Editing a nanobody against a Vibrio ChrR cupin-like domain protein

The target is a ChrR cupin-like domain protein from Vibrio: MRDVIFKQNLLNDVNQISWSPMNTDGRLGVNICEIFNDISFGEHGSRLAILNYEPGALVPKHLHTGYEMIFMLDGELFDDYGTYSKGDLVAYQPNSEHSLSTRSGCTFLVLWEKPAISIQGDA

The starting nanobody, numbered sequentially rather than by an antibody scheme, is: QVQLVESGGGLVQPGGSLRLSCAASGFTDEYISSTWVRQAPGKGPEWIATIFVRGSKAYDDSTKGRFTISRDNAKNTLYLQMTSLKPEDTALYYCAKMAITPVRGRPRPYYYRGPGTQVTVSS

The two are predicted to dock like this:
Amino acid sequence: MRDVIFKQNLLNDVNQISWSPMNTDGRLGVNICEIFNDISFGEHGSRLAILNYEPGALVPKHLHTGYEMIFMLDGELFDDYGTYSKGDLVAYQPNSEHSLSTRSGCTFLVLWEKPAISIQGDA
Amino acid sequence: QVQLVESGGGLVQPGGSLRLSCAASGFTDEYISSTWVRQAPGKGPEWIATIFVRGSKAYDDSTKGRFTISRDNAKNTLYLQMTSLKPEDTALYYCAKMAITPVRGRPRPYYYRGPGTQVTVSS
């Protein structure tokens, strides 16, 4: 199955995902299941992942250098523009910025068309 | 009223070990996370480790493998076990508890911190 790199029922089997920590660039309480990361394009490469935020997680302000899509699988997610919950699909424009948090925790699918850049080094 | 009180600091030789404690009282938020932070003279605060409400843990890379966060929920006590201590670990160590407000509109992080306990690593 070389052409299929990931297959999982994310509506029924989200609790079976293997998580790795992603507490880089000032992130707190973020876990990732990476599906692909096209690093061969460097700052132009896209990335697809599933993220899990622990209750109380924080992600500092960052810049979207391309489009970003989020599809909420579980829980609640807050950013500068609103609150998102299970079943919501949210897309962000290039050159937009936000910070993220959750109170009770959440899980979502994320596609970055291009890498996000931390705007400030502050935690 | 909420309270955090750290203890267990002191003077220790390089290569030594210490166990810090943080006694907590008055906290009722069900999604509160607990954190150790240190601050050396003339430097900004440095995050060490967090234990989330569901028991998962995150560590800063510089102390990973040497420092262990844990808790005893029955005693409302947070611990930091430190081993292989180095002079660069000299700092004021304090605990903090953090959550996201359940406020309609714009949820915000809030935190409480203790006064800290001094750790000095010197020959």
């Amino acid at each position: 199955m070389r052409d299929v790199i990931f297959k999982q029922n994310l509506l029924n089997d989200v609790n079976q995902i293997s998580w790795s920590p992603m507490n880089t660039d000032g992130r707190l309480g973020v876990n990732i299941c990476e599906i692909f990361n096209d690093i061969s394009f460097g700052e132009h490469g896209s990335r697809l992942a599933i993220l899990n935020y622990e209750p109380g997680a924080l992600v500092p302000k960052h810049l979207h250098t391309g489009y970003e899509m989020i599809f909420m699988l579980d829980g609640e997610l807050f950013d500068d523009y609103g609150t998102y919950s299970k079943g919501d699909l949210v897309a962000y424009q290039p050159n937009s910025e936000h910070s993220l948090s959750t109170r009770s925790g959440c899980t979502f699918l994320v596609l970055w068309e291009k890498p996000a850049i931390s705007i400030q080094g502050d935690a | 009223q909420v309270q955090l009180v750290e203890s267990g600091g002191g003077l220790v030789q390089p290569g030594g070990s210490l166990r810090l404690s943080c006694a907590a009282s008055g906290f009722t938020d069900e999604y509160i996370s607990s954190t150790w932070v240190r601050q050396a003279p003339g430097k900004g605060p440095e995050w060490i480790a967090t234990i989330f409400v569901r028991g998962s843990k995150a560590y800063d890379d510089s102390t990973k493998g040497r420092f262990t966060i844990s808790r005893d929920n029955a005693k409302n006590t947070l611990y930091l076990q430190m081993t292989s201590l180095k002079p660069e670990d000299t700092a004021l160590y304090y605990c903090a508890k953090m959550a996201i407000t359940p406020v309609r509109g714009r949820p915000r992080p809030y935190y409480y911190r203790g006064p800290g306990t001094q750790v000095t690593v010197s020959s």

Nothing here is measured in a lab: the structures are predictions, and each outcome comes from computed scoring of the interface.

The first design, A58H+M98Y+T101I, is predicted to bind far more weakly than the start. Originally, binder Met98 in CDR3 rests against target Leu58, while binder Ala58 and Thr101 only graze target Asn23 and Arg103, respectively. The variant cannot be placed reliably, so its contacts are unknown. The start remains the parent sequence, the best so far and the base for further edits.

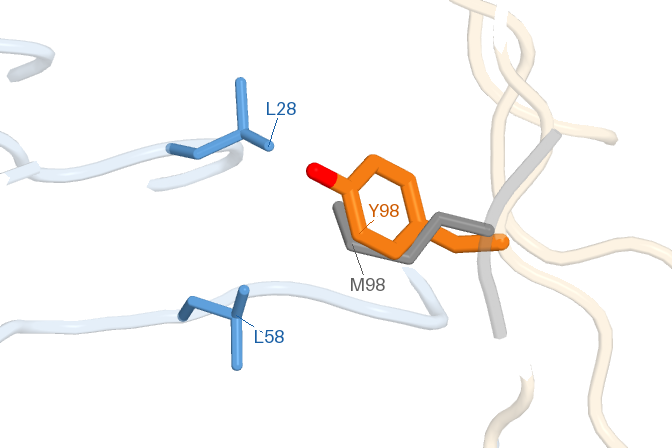
M98Y is overlaid on the parent pose, with the old side chain gray, the new one orange, and target Leu28 and Leu58 blue. Each close-up shows one of several predicted models, with close polar atoms joined by dashes; the text follows the consensus of the predictions, so the two can differ.

M98Y alone also ranks far worse, again without a dependable pose. Flexible methionine can mould itself against target Leu58, whereas a rigid, bulkier tyrosine may not fit.

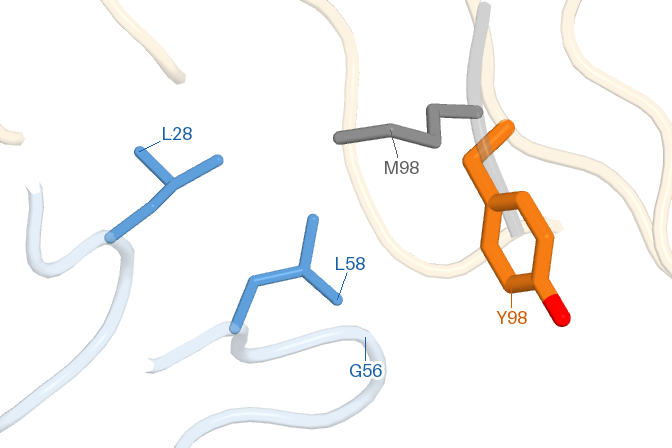
M98Y is overlaid on the parent pose beside target Leu28, Gly56 and Leu58.

A58H+T101I comes out far behind in the prediction, so the first design's loss does not require Tyr98. Both original residues are marginal to the interface, and with no trustworthy pose, the contacts cannot say which edit costs more.

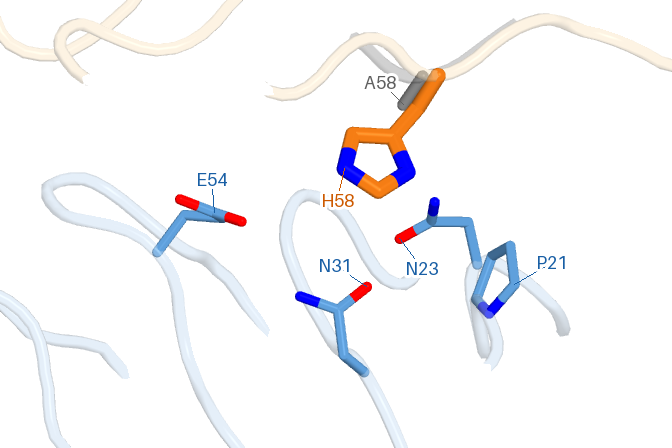
A58H is overlaid on the parent pose near target Pro21, Asn23, Asn31 and Glu54.

A58R+I100Q is far inferior by the score. In the parent sequence, Ile100 nestles among target Gly56, Phe78, Thr102 and Arg103, with a backbone hydrogen bond to Arg103. Polar glutamine may suit this partly greasy patch poorly, but the variant's placement is uncertain, and the large, charged Arg58 could also be responsible.

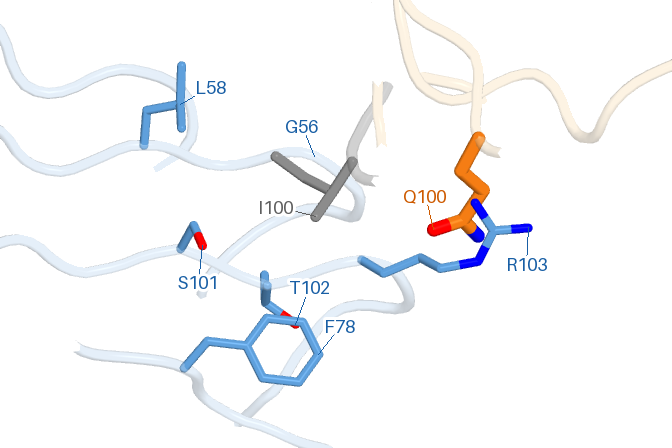
I100Q is overlaid on the parent pose among target Gly56, Phe78, Thr102 and Arg103.

With V53I+P102W+P109M, the nanobody is predicted to bind far worse. The original residues touch target Pro55, Arg103 and Leu58, respectively, and no reliable pose remains. Added bulk may crowd the site, or losing the prolines may loosen CDR3.

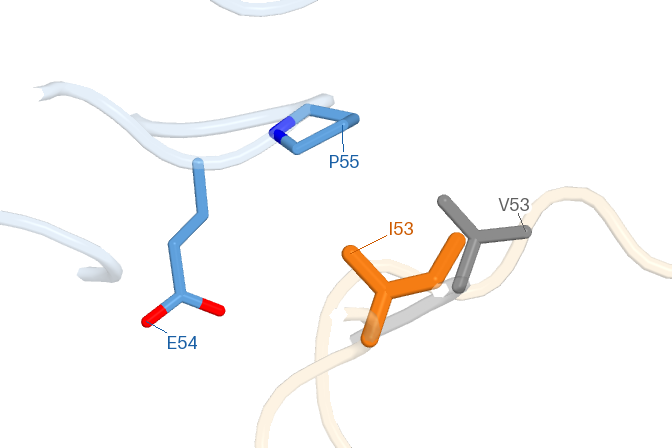
V53I is shown beside target Glu54 and Pro55.

T50F+R54V+P107D ranks far worse. Before editing, binder Thr50 brushes target Leu28, Arg54 lies against target Pro55, and Pro107 meets target Phe78. A charged aspartate is plausibly a poor partner for that aromatic ring, though the new contacts are unresolved and no edit is isolated.

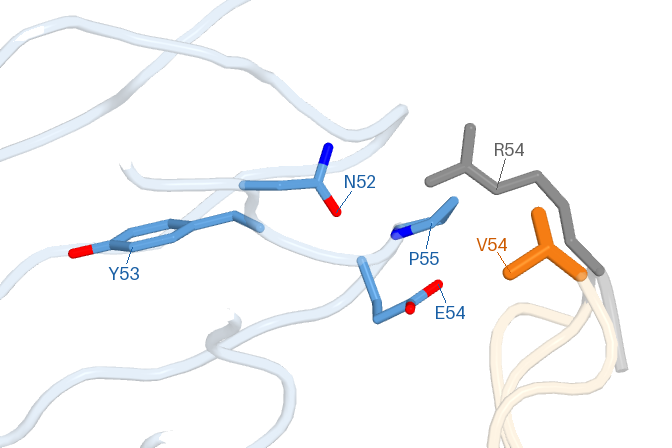
R54V is overlaid on the parent pose near target Asn52, Tyr53, Glu54 and Pro55.

F52Y+P102Y is predicted to bind much more weakly. Binder Phe52 sits against target Leu28, Gly29 and Glu54, where an added hydroxyl might be awkward. Replacing Pro102 could equally disturb CDR3 beside target Arg103, and there is no credible pose to settle the question.

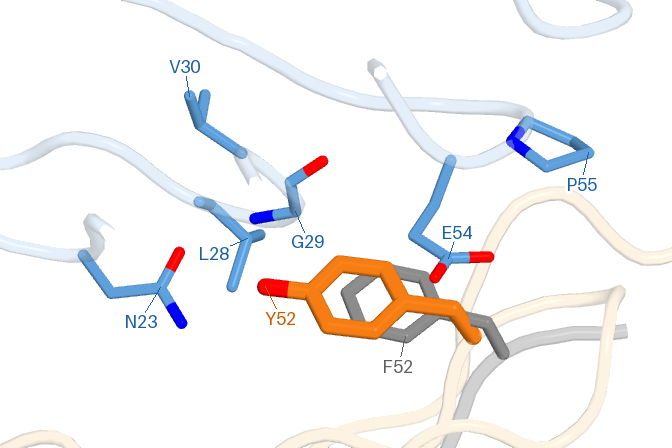
F52Y is overlaid on the parent pose by target Leu28, Gly29 and Glu54.

V53P+A58H+P102L comes out far ahead in the prediction. Where alanine hardly reached the target, His58 now contacts target Pro21, Asn23, Gly29 and Val30 and hydrogen-bonds to Asn23 and Asn31, whose amides suit its polar ring. Binder Pro53 keeps the contact with target Pro55, and position 102 moves from target Arg103 to Phe78, a natural partner for leucine. Binder Thr50 and Met98 take over from Trp47 against target Leu28, while binder Asp29 loses its salt bridge to target Arg103. Since A58H also appeared in losing designs, the gain belongs to the combination, which becomes the parent sequence.

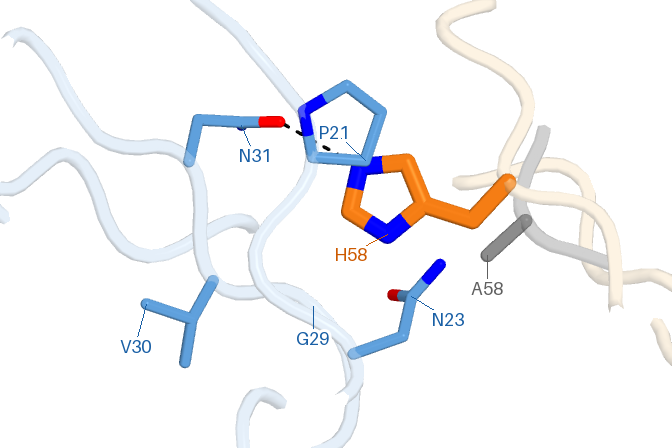
A58H is shown with target Pro21, Asn23, Gly29, Val30 and Asn31.

Against this new parent sequence, R54Q+Y59H+I100T ranks far worse. Gln54 still meets target Pro55, but His59 loses the backbone hydrogen bond that Tyr59 made to target Asn23. Position 100 exchanges target Gly56 and Leu58 for Phe78 and gains a backbone hydrogen bond to Arg103. The pose shifts, and binder His58 loses its packing with target Pro21, Asn23 and Gly29, which may contribute to the drop.

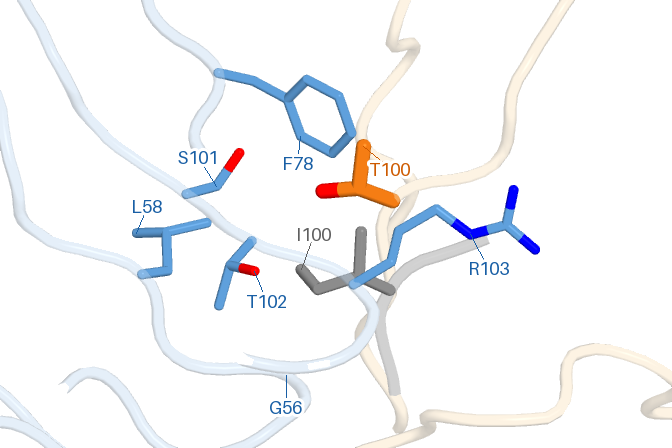
I100T is shown among target Gly56, Leu58, Phe78 and Arg103.

F52Y+L102K is far inferior by the score. Lysine brings a charge to where leucine lay against target Phe78, and tyrosine again adds a hydroxyl near target Leu28, Gly29 and Glu54. Either could hurt, but the variant cannot be positioned with confidence.

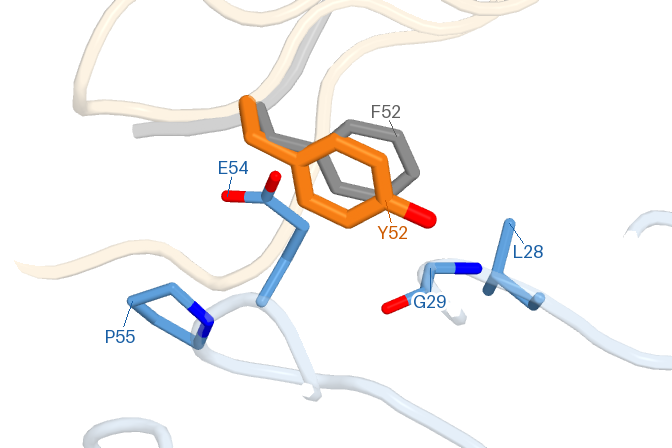
F52Y is overlaid on the parent pose beside target Leu28, Gly29, Glu54 and Pro55.

P109A ranks about level with the parent sequence and is not kept. The smaller alanine lets go of target Leu58, as does binder Ile100, suggesting that these contacts matter little here.

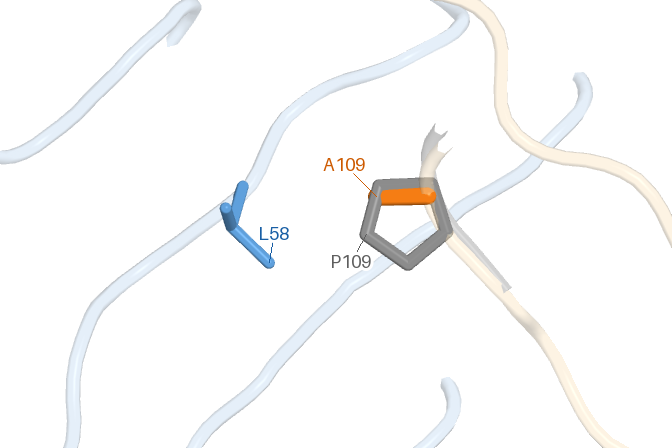
P109A is shown beside target Leu58.

Y59Q is predicted to bind more tightly and joins the parent sequence. The backbone hydrogen bond to target Asn23 fades to a glancing touch, and binder Met98 and Ile100 both leave target Leu58. These contact changes do not explain the gain.

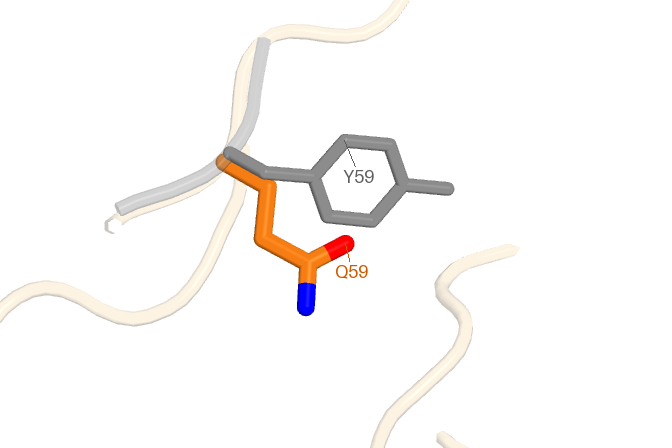
Y59Q is shown with no target residue close enough to draw.

F52Y+M98V comes out behind in the prediction. Tyr52 retains target Leu28, Gly29 and Glu54 and adds a hydrogen bond to the Gly29 backbone, while Val98 still touches target Leu28. However, binder Thr50, His58 and Ile100 lose their packing with target Leu28, Gly29 and Thr102, respectively. The extra hydrogen bond may not repay a looser fit elsewhere.

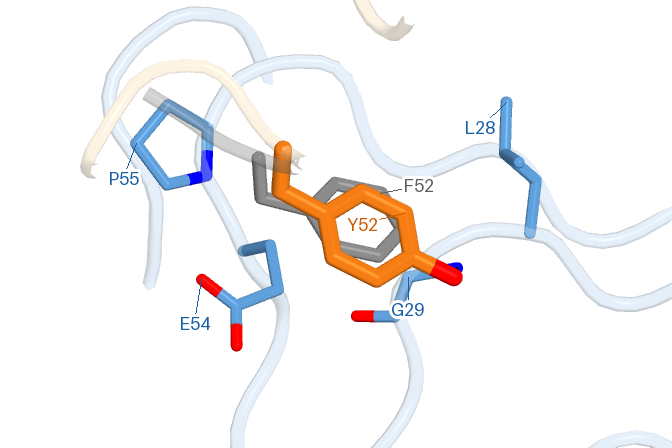
F52Y is shown with target Leu28, Gly29, Glu54 and Pro55.

F52L+A99V is superior by the score and becomes the parent sequence. The smaller Leu52 keeps only target Glu54, and position 99 has no steady contact before or after. The pose shifts: binder Trp47 and His58 gain target Leu28, and Pro53 gains target Gly56, though His58 gives up target Pro21 and its hydrogen bond to Asn23. Leucine may let its neighbours settle closer, or valine may shape CDR3 from within.

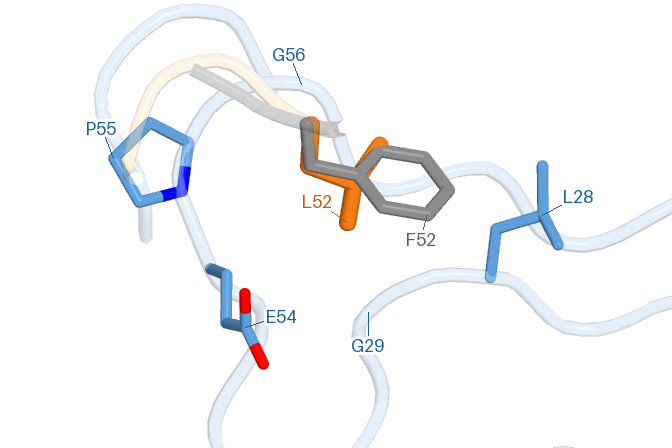
F52L is shown near target Leu28, Gly29, Glu54, Pro55 and Gly56, with the old binder overlaid on the new pose.

P53Y+H58Y is predicted to bind far worse. Tyr53 keeps target Pro55 but loses Gly56. Tyr58 preserves histidine's contacts, adding packing with target Gly29 and a hydrogen bond to Glu54. Elsewhere, binder Trp47 leaves target Leu28, and Arg106 loses its hydrogen bond to the target Asp80 backbone. The larger rings may gain local contacts at the expense of overall fit.

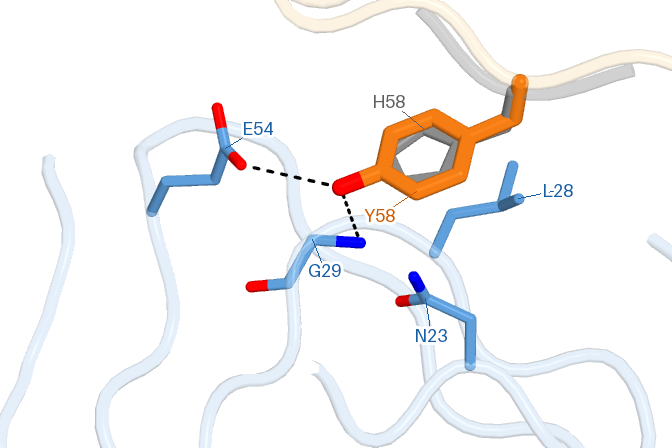
H58Y is shown with target Asn23, Leu28, Gly29 and Glu54.

The best design overall carries F52L+V53P+A58H+Y59Q+A99V+P102L and ranks far better than the start, with a confidently predicted interface: QVQLVESGGGLVQPGGSLRLSCAASGFTDEYISSTWVRQAPGKGPEWIATILPRGSKHQDDSTKGRFTISRDNAKNTLYLQMTSLKPEDTALYYCAKMVITLVRGRPRPYYYRGPGTQVTVSS

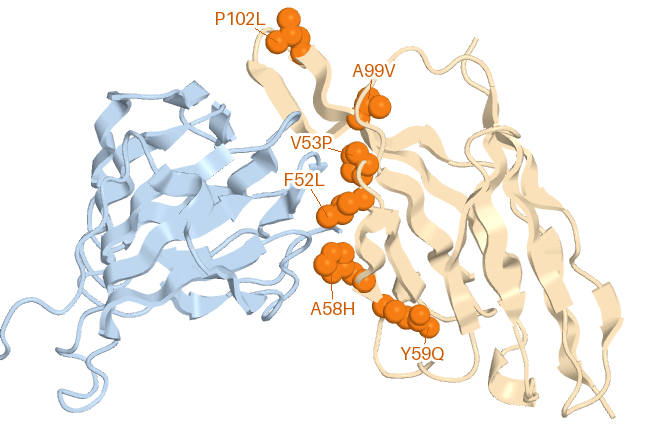
The final complex shows the target in pale blue, the binder in pale orange, and side chains changed from the start as orange spheres.

For this target, the predictions favor moderately sized nonpolar side chains bordered by polar contacts. Binder Trp47 and Thr50 cover target Leu28, while Tyr31, Pro53 and Arg54 gather around target Pro55. In CDR3, Ile100 and Pro107 meet target Phe78, and flexible Met98 meets target Leu58, where Pro109 appears dispensable. Binder Asp29 forms a salt bridge with target Arg103, Ser56 hydrogen-bonds to target Glu54, and Arg106 to the target Asp80 backbone.

In CDR2, they favor histidine at 58, reaching target Asn23, Leu28 and the Gly29 backbone, although it gains only alongside Pro53 and Leu102. They also favor Leu52 together with Val99, and glutamine at 59 in its own right.

The clearest thing to avoid is tyrosine at binder position 98. Tyrosine at 52, tyrosines at both 53 and 58, polar residues at 100, and aromatic or charged residues at 102 appear only in designs that rank worse, though always beside other edits.